Scientist: The target is single-stranded DNA-binding protein from Actinomycetota: MSDQITVAGLVATTPRHLVTQDGLPITSFRLAASHRKFDKNQNKWIDGETNWFTVTSFRQLAINSAGSVSKGDRVLVTGKLRVRDWDNGERAGTSVEIEADNLGHDMSWGSSVFTRTVLVREPEVEEQAEQPEETTEPELVGAGKRR

The starting minibinder is: DKKYKIWFKHKFKDPDGDIYYIEIVQREDGKLYVMMFDYDKDSKKDKAFLLIEFEINKKDVDSAAEQFKKYKQ

Predicted complex (target, then binder):
Amino acid sequence: MSDQITVAGLVATTPRHLVTQDGLPITSFRLAASHRKFDKNQNKWIDGETNWFTVTSFRQLAINSAGSVSKGDRVLVTGKLRVRDWDNGERAGTSVEIEADNLGHDMSWGSSVFTRTVLVREPEVEEQAEQPEETTEPELVGAGKRR
Amino acid sequence: DKKYKIWFKHKFKDPDGDIYYIEIVQREDGKLYVMMFDYDKDSKKDKAFLLIEFEINKKDVDSAAEQFKKYKQ
Repeated sequence: MSDQITVAGLVATTPRHLVTQDGLPITSFRLAASHRKFDKNQNKWIDGETNWFTVTSFRQLAINSAGSVSKGDRVLVTGKLRVRDWDNGERAGTSVEIEADNLGHDMSWGSSVFTRTVLVREPEVEEQAEQPEETTEPELVGAGKRR
Repeated sequence: DKKYKIWFKHKFKDPDGDIYYIEIVQREDGKLYVMMFDYDKDSKKDKAFLLIEFEINKKDVDSAAEQFKKYKQ
């Protein structure tokens, strides 16, 4: 049983993006998830407490989110929840993290324009290029590598 | 009580004034980690929020530090 969670909230920091020395893209930002509760005394919905998360994405999601998500956006995220301690020798804390499986704008708060990710290079060859005889190389530069 | 050593530290600030650090930190067992965290600019001191952490090999420390020096303005 995994600790999967879905959270809607506000992107509270500018997403930070870097690529590790092994080539892994990472993007991270802080997410503020406020919930509403119904106050029977006022007969209306009011703000409840805010939960804070660090949302981290990897690989293509990291690349896409770094280019698409800005501070102030409202998003939905689903992924694995982790709670872990960290310490750098001068500071320490507890991080409540979501390792994102999916991330998207929350259309309850606005609209967006979706652009499909265009594969510039072929992924690894999942279907074999049976050779027609020849070799068809998927490694060349450019999207027209195989016609 | 545990011994940690910061091998590299770079501070940067985004246009909104938020302050971030990216560091390479050695833990007691000799392993090295890249850590990026921010300070809440309205915090009452000593509040920091971890954003990114991953282990890094010693052979990559110098190239990572050069990359991170350019990470920001």

Colleague: Every structure and binding outcome here is a computer prediction, not a measurement.

Scientist: Where does the binder mutant with E to D at position 23 and L to R at position 51 stand against the starting design?

Colleague: Behind it in predicted binding, so the start remains the parent, the design we build on. D23 keeps the hydrogen bond to target N88 and no longer sits close to the like-charged E90. R51 keeps the backbone bond to target S28 but brings positive charge beside target R30, a plausible source of repulsion.

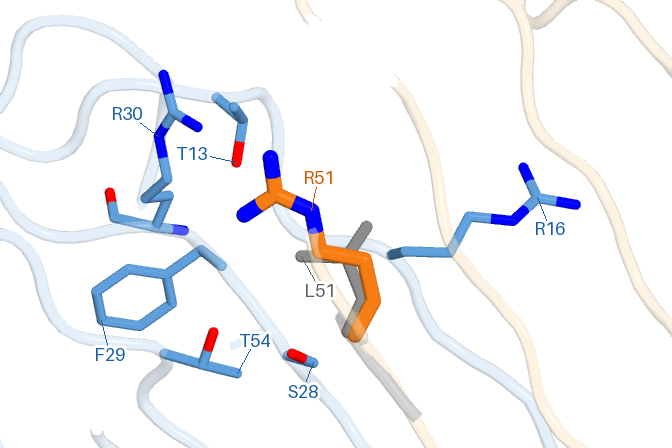
L to R at position 51 near target S28 and R30, with the old side chain gray, the new one orange and target residues blue. Only one of the repeated predictions is pictured each time, with dashes for its possible hydrogen bonds; the discussion ignores those that don't recur across predictions.

Scientist: Any binding benefit from E to H at position 23 and I to L at position 52?

Colleague: None, the pair is a predicted liability. H23 loses the hydrogen bond to target N88 and only grazes that loop. L52 meets target L18, I26 and S28 just as isoleucine does, so the lost bond is the more visible suspect.

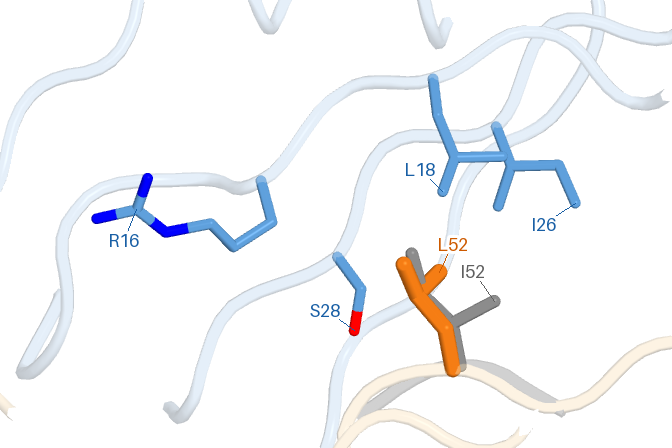
I to L at position 52, beside target L18, I26 and S28.

Scientist: Judge D to F at position 18 with I to V at position 52: does binding drop?

Colleague: Yes, it drops in the model. F18 rests against target T13 and K71 but gives up aspartate's salt bridge to that lysine. The smaller V52 reaches target L18 and loses I26 and S28. Either loss could matter.

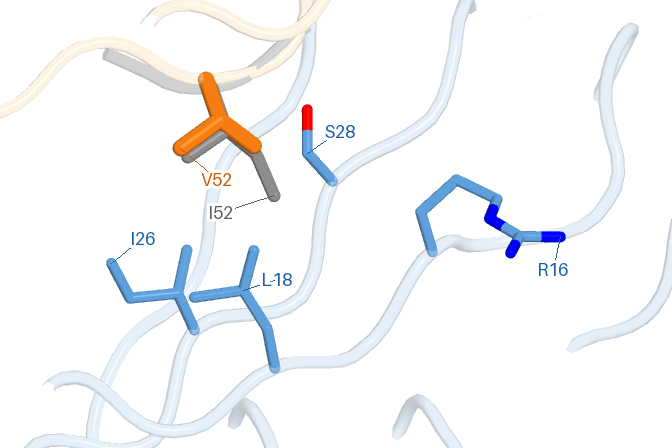
I to V at position 52, near target L18, I26 and S28.

Scientist: Do F to W at position 49 and D to H at position 60 bring stronger binding?

Colleague: No, predicted binding about matches the parent, which stays. W49 still lies against target R30 and adds target W52. H60 keeps target Q21 while removing a negative charge near target D22. Both look helpful, so the contacts don't explain the lack of gain.

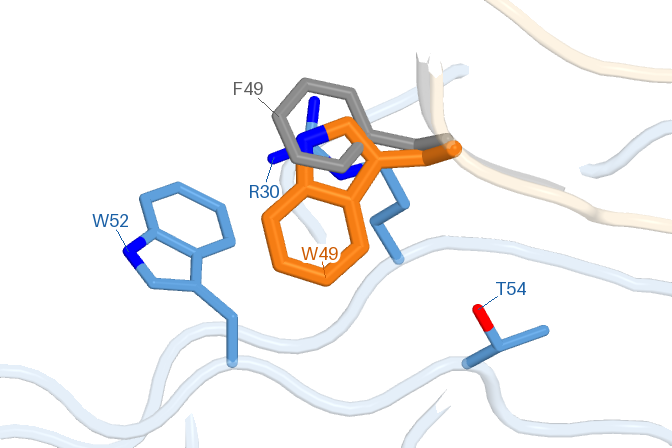
F to W at position 49, with target R30, W52 and T54.

Scientist: Do K to P at position 2 and E to Y at position 23 leave binding unchanged?

Colleague: No, computed binding goes up, and this becomes the parent. Neither residue at position 2 has a steady contact. Y23 removes an acid from beside target E90, hydrogen-bonds to it instead, and lays its ring against N88 and E90. That probably helps, though the proline's share can't be separated.

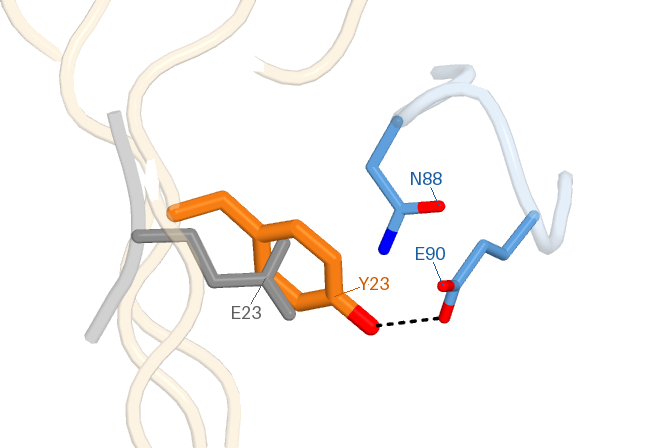
E to Y at position 23, beside target N88 and E90.

Scientist: How do L to W at position 51 and S to A at position 63 affect recognition of the target?

Colleague: Predicted recognition suffers badly. Position 63 only brushes target Q21 either way. W51 keeps the backbone bond and spreads onto target T13, R16 and F29, but binder D18 loses its salt bridge to target K71. The bulky ring may disturb the surrounding fit.

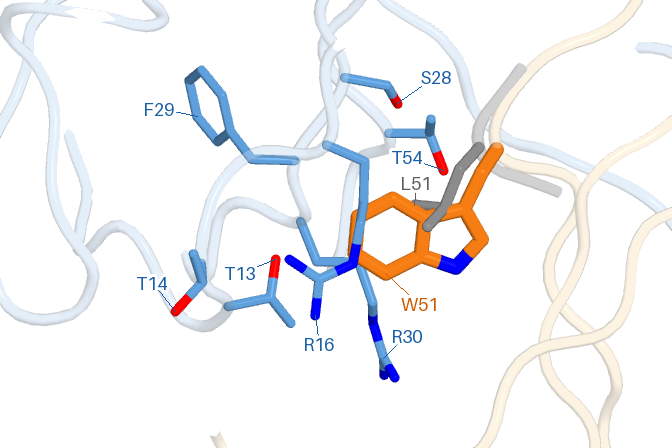
L to W at position 51, among target T13, R16, S28, F29 and R30.

Scientist: Where do F to I at position 12 and I to F at position 52 put us relative to the parent?

Colleague: Behind, by prediction. I12 loses the phenyl ring's contact with target R16, and F52 also lets go of R16 while keeping L18, I26 and S28. Aromatic rings sit well against arginine's flat end, which isoleucine may be unable to imitate.

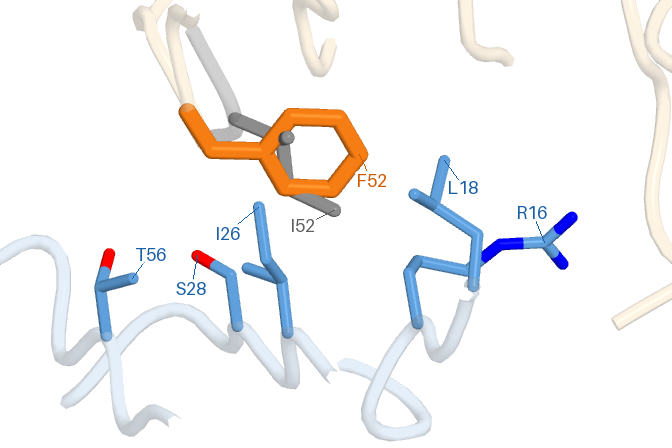
I to F at position 52, with target R16, L18, I26 and S28.

Scientist: Any benefit from Y to N at position 4 and N to K at position 57?

Colleague: Yes, a predicted benefit, and both carry forward. Tyrosine simply leans on target D87 and G89, whereas N4 makes backbone-mediated hydrogen bonds with D87. Binder P2 also settles onto target G89, E90 and R91. Position 57 has no steady contact before or after, so a better fit between the loops is the likelier cause.

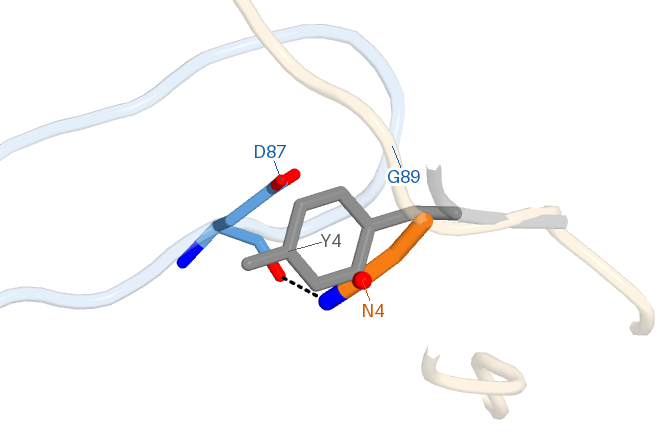
Y to N at position 4, beside target D87 and G89.

Scientist: Take A to V at position 48 with F to L at position 54: does binding drop?

Colleague: Yes, it is expected to drop. V48 turns glancing contacts with target W86 and R91 into proper packing, but L54 keeps only target I26, losing L18 and T20. The ring's reach across that patch seems to matter more.

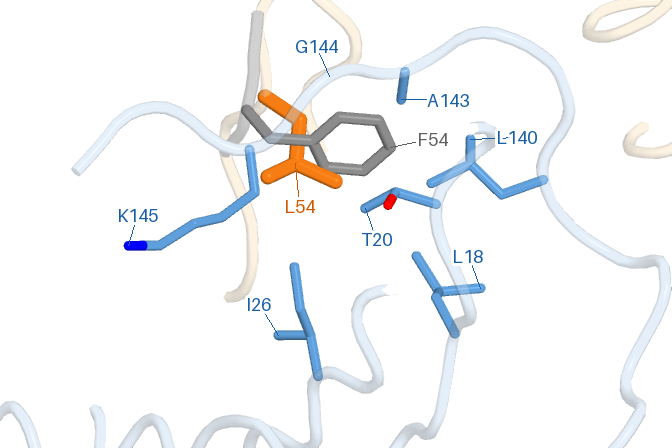
F to L at position 54, near target L18, T20 and I26.

Scientist: Do K to L at position 3 and D to S at position 38 strengthen binding?

Colleague: No, modelled binding is about level, and the parent stays. L3 loses a backbone bond to target D87, and binder P2 leaves the target loop, with no evident net cost. Position 38 hardly reaches target R30 with either side chain.

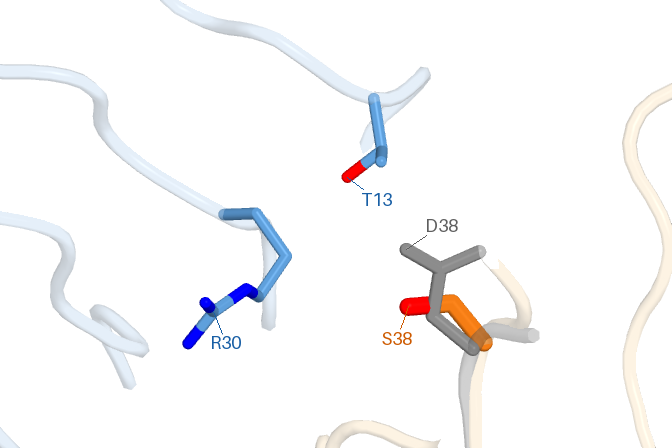
D to S at position 38, near target T13 and R30.

Scientist: Is binding unchanged by N to Q at position 4 and I to R at position 52?

Colleague: No, predicted binding falls sharply. Q4 keeps only part of the hydrogen bonding to target D87. R52 leaves target L18 and S28 for T56 and F58, retaining I26. A long, charged side chain probably suits this largely hydrophobic patch poorly.

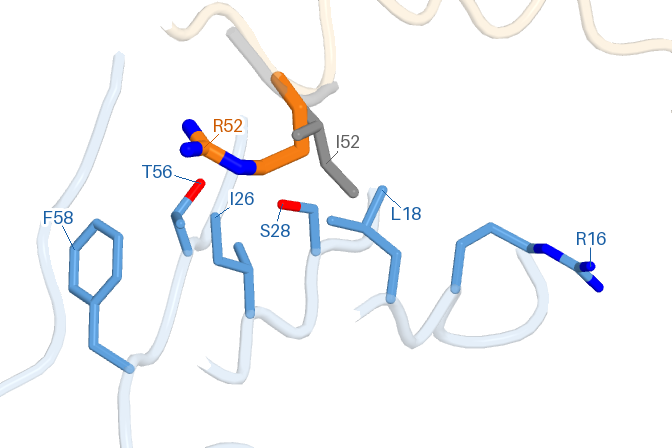
I to R at position 52, among target L18, I26, S28, T56 and F58.

Scientist: What happens to recognition with D to P at position 18 and M to Y at position 35?

Colleague: It suffers in the prediction. P18 trades the salt bridge with target K71 for contact with T13, and proline generally fits strands poorly. Y35 keeps target W86 and N88 but loses methionine's contact with D87.

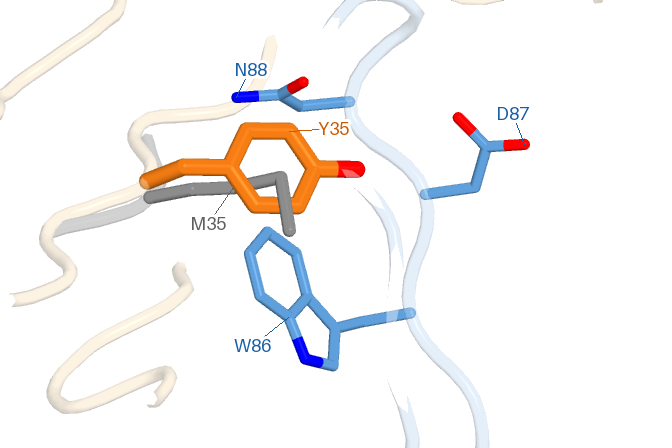
M to Y at position 35, beside target W86, D87 and N88.

Scientist: Where does the mutant with F to S at position 37 and E to K at position 53 stand?

Colleague: Far behind the parent in predicted binding, and the binder shifts on the target. S37 keeps target W86 but loses N88. K53 gives up the salt bridge to target R84 and pairs with target E139 instead. The charge reversal may drive the shift, although losing the ring could contribute.

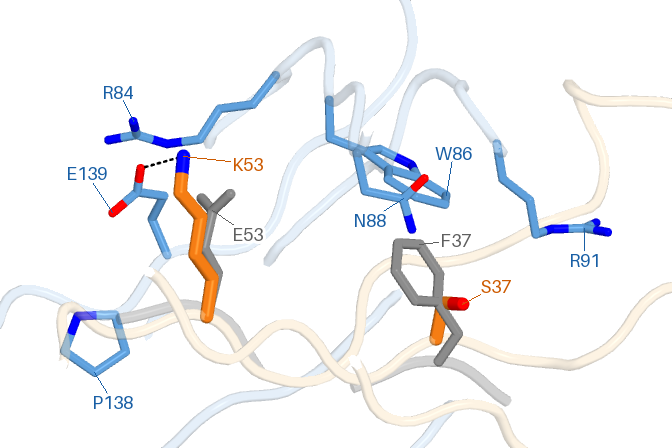
E to K at position 53 and F to S at position 37, with target R84, W86, N88 and E139.

Scientist: Any benefit from D to H at position 38 and A to I at position 48?

Colleague: Yes, a computed benefit, making this the parent. Both old side chains scarcely reach the target. Now H38 rests on target T13 and I48 on target W86, although binder D46 loses a backbone bond to target R91. Filling out loose contacts plausibly explains the gain.

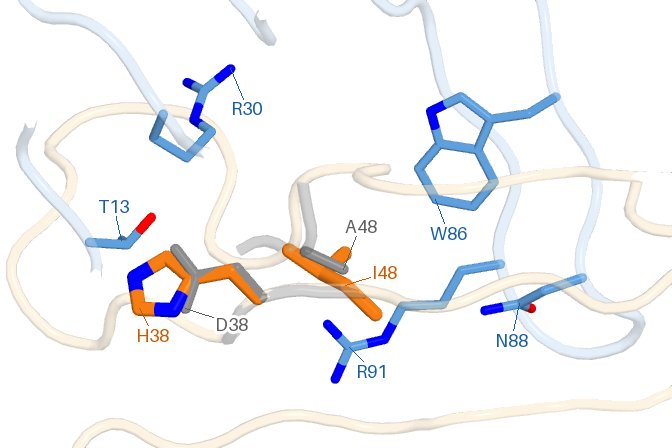
A to I at position 48 and D to H at position 38, with target T13, R30, W86 and R91.

Scientist: Judge Y to N at position 20 with I to F at position 52: does binding drop?

Colleague: Yes, modelled binding drops. N20 loses tyrosine's contact with target R16, while F52 keeps isoleucine's partners. This again suggests that R16 favors aromatic neighbors, but both mutants that remove one also carry F52.

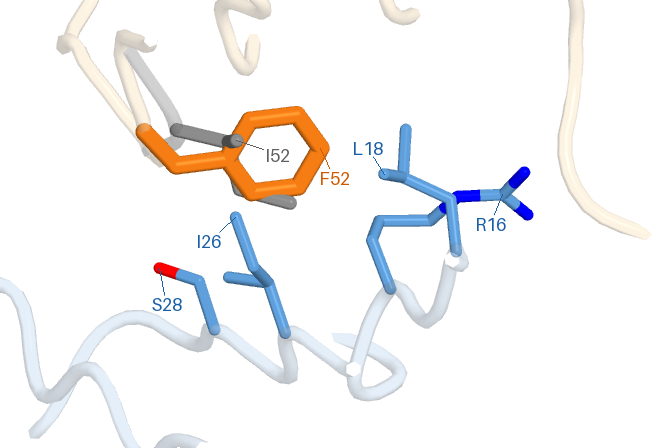
I to F at position 52, near target R16, L18, I26 and S28.

Scientist: Do I to F at position 52 and F to L at position 54 give stronger binding?

Colleague: No, predicted binding weakens. F52 adds target R16 and T27, but L54 loses target L18, and binder L51 loses its backbone bond to target T56. Moving the ring along the strand may upset the pairing with the target's strands.

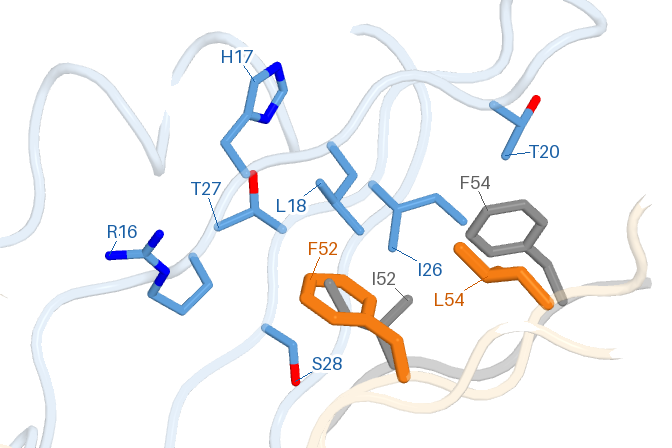
I to F at position 52 and F to L at position 54, with target R16, L18, T20 and I26.

Scientist: Do K to W at position 9 and L to F at position 51 leave binding as it is?

Colleague: No, it goes down in the model. W9 forfeits the salt bridge to target E90 and finds no steady substitute. F51 reaches target T13 and R16 but loses the backbone bond to T56. As with tryptophan there, touching more need not mean fitting better.

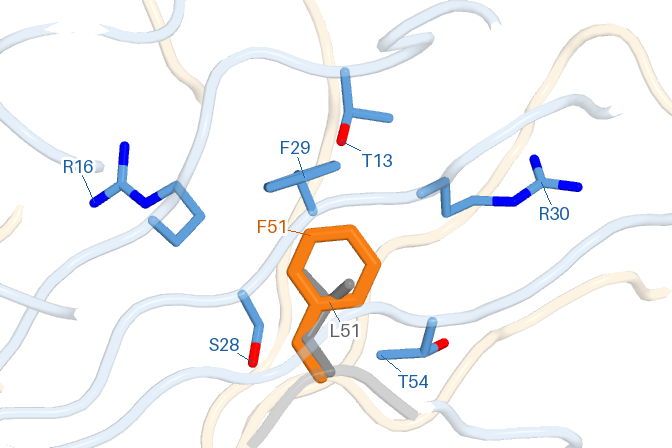
L to F at position 51, among target T13, R16, S28, F29 and R30.

Scientist: How does recognition respond to F to Y at position 37 and I to S at position 52?

Colleague: It is predicted to suffer. Y37 keeps its packing and adds a hydrogen bond to target N88. S52 bonds to target S28 but abandons L18 and I26. The new polar bonds apparently don't repay the lost hydrophobic contact.

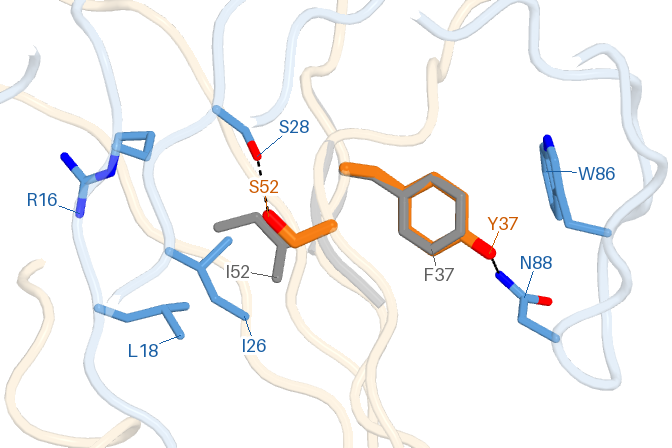
I to S at position 52 and F to Y at position 37, with target L18, I26, S28, W86 and N88.

Scientist: Where do Y to D at position 23 and L to I at position 50 leave us against the parent?

Colleague: Behind in expected binding. D23 still bonds to target N88 but loses the ring's packing and the bond to E90. I50 keeps the backbone bond to target T54 and contact with W86, but loses S95. Either replacement could be responsible.

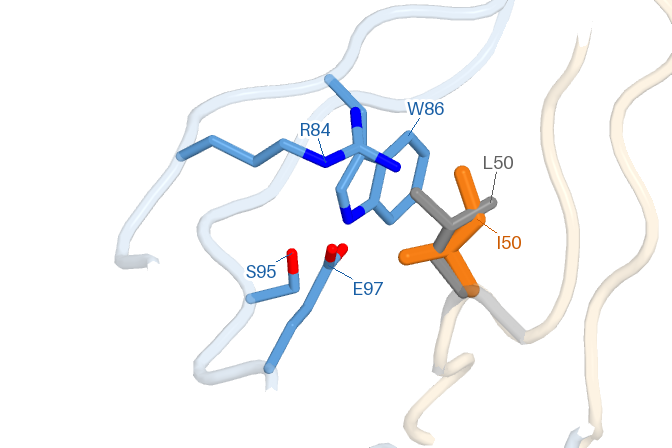
L to I at position 50, near target W86 and S95.

Scientist: Which design is best overall?

Colleague: The one carrying P2, N4, Y23, H38, I48 and K57. It is predicted to bind far better than the start, with a confidently modelled interface: DPKNKIWFKHKFKDPDGDIYYIYIVQREDGKLYVMMFHYDKDSKKDKIFLLIEFEIKKKDVDSAAEQFKKYKQ

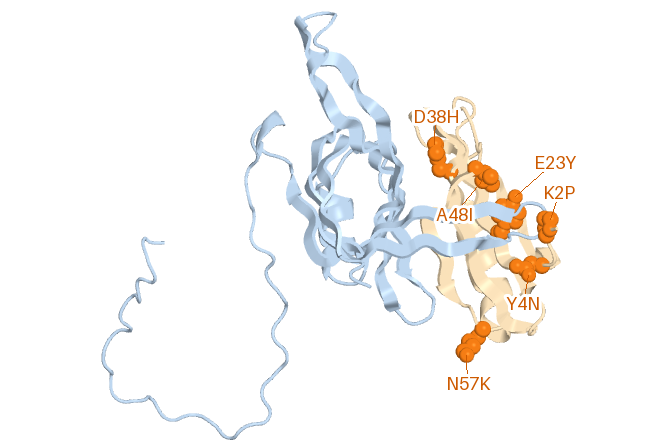
The final complex, with the target pale blue, the binder pale orange and side chains that differ from the start as orange spheres.

Scientist: So what does this target want from a binder?

Colleague: The replacements come in pairs, so single-position preferences are inferences. The predictions favor a binder strand whose L50 and L51 make backbone bonds to target T54, S28 and T56, with I52 and F54 covering target L18 and I26. Along target W86 to R91, they favor hydrophobic bulk at binder position 48, tyrosine at 23 and a short hydrogen-bonding amide at 4, with binder M35 and F37 retained. Histidine at 38 appears to suit target T13, and aromatics at 12 and 20 suit target R16.

They also favor keeping charges matched: binder K9 with target E90, binder D18 with target K71, and binder E53 with target R84. They disfavor arginine or aromatics at binder position 51, a positive charge at 53, an acid at 23 and shrinking 54 to leucine. Every mutant that replaces I52 is predicted to bind worse, even with leucine or valine.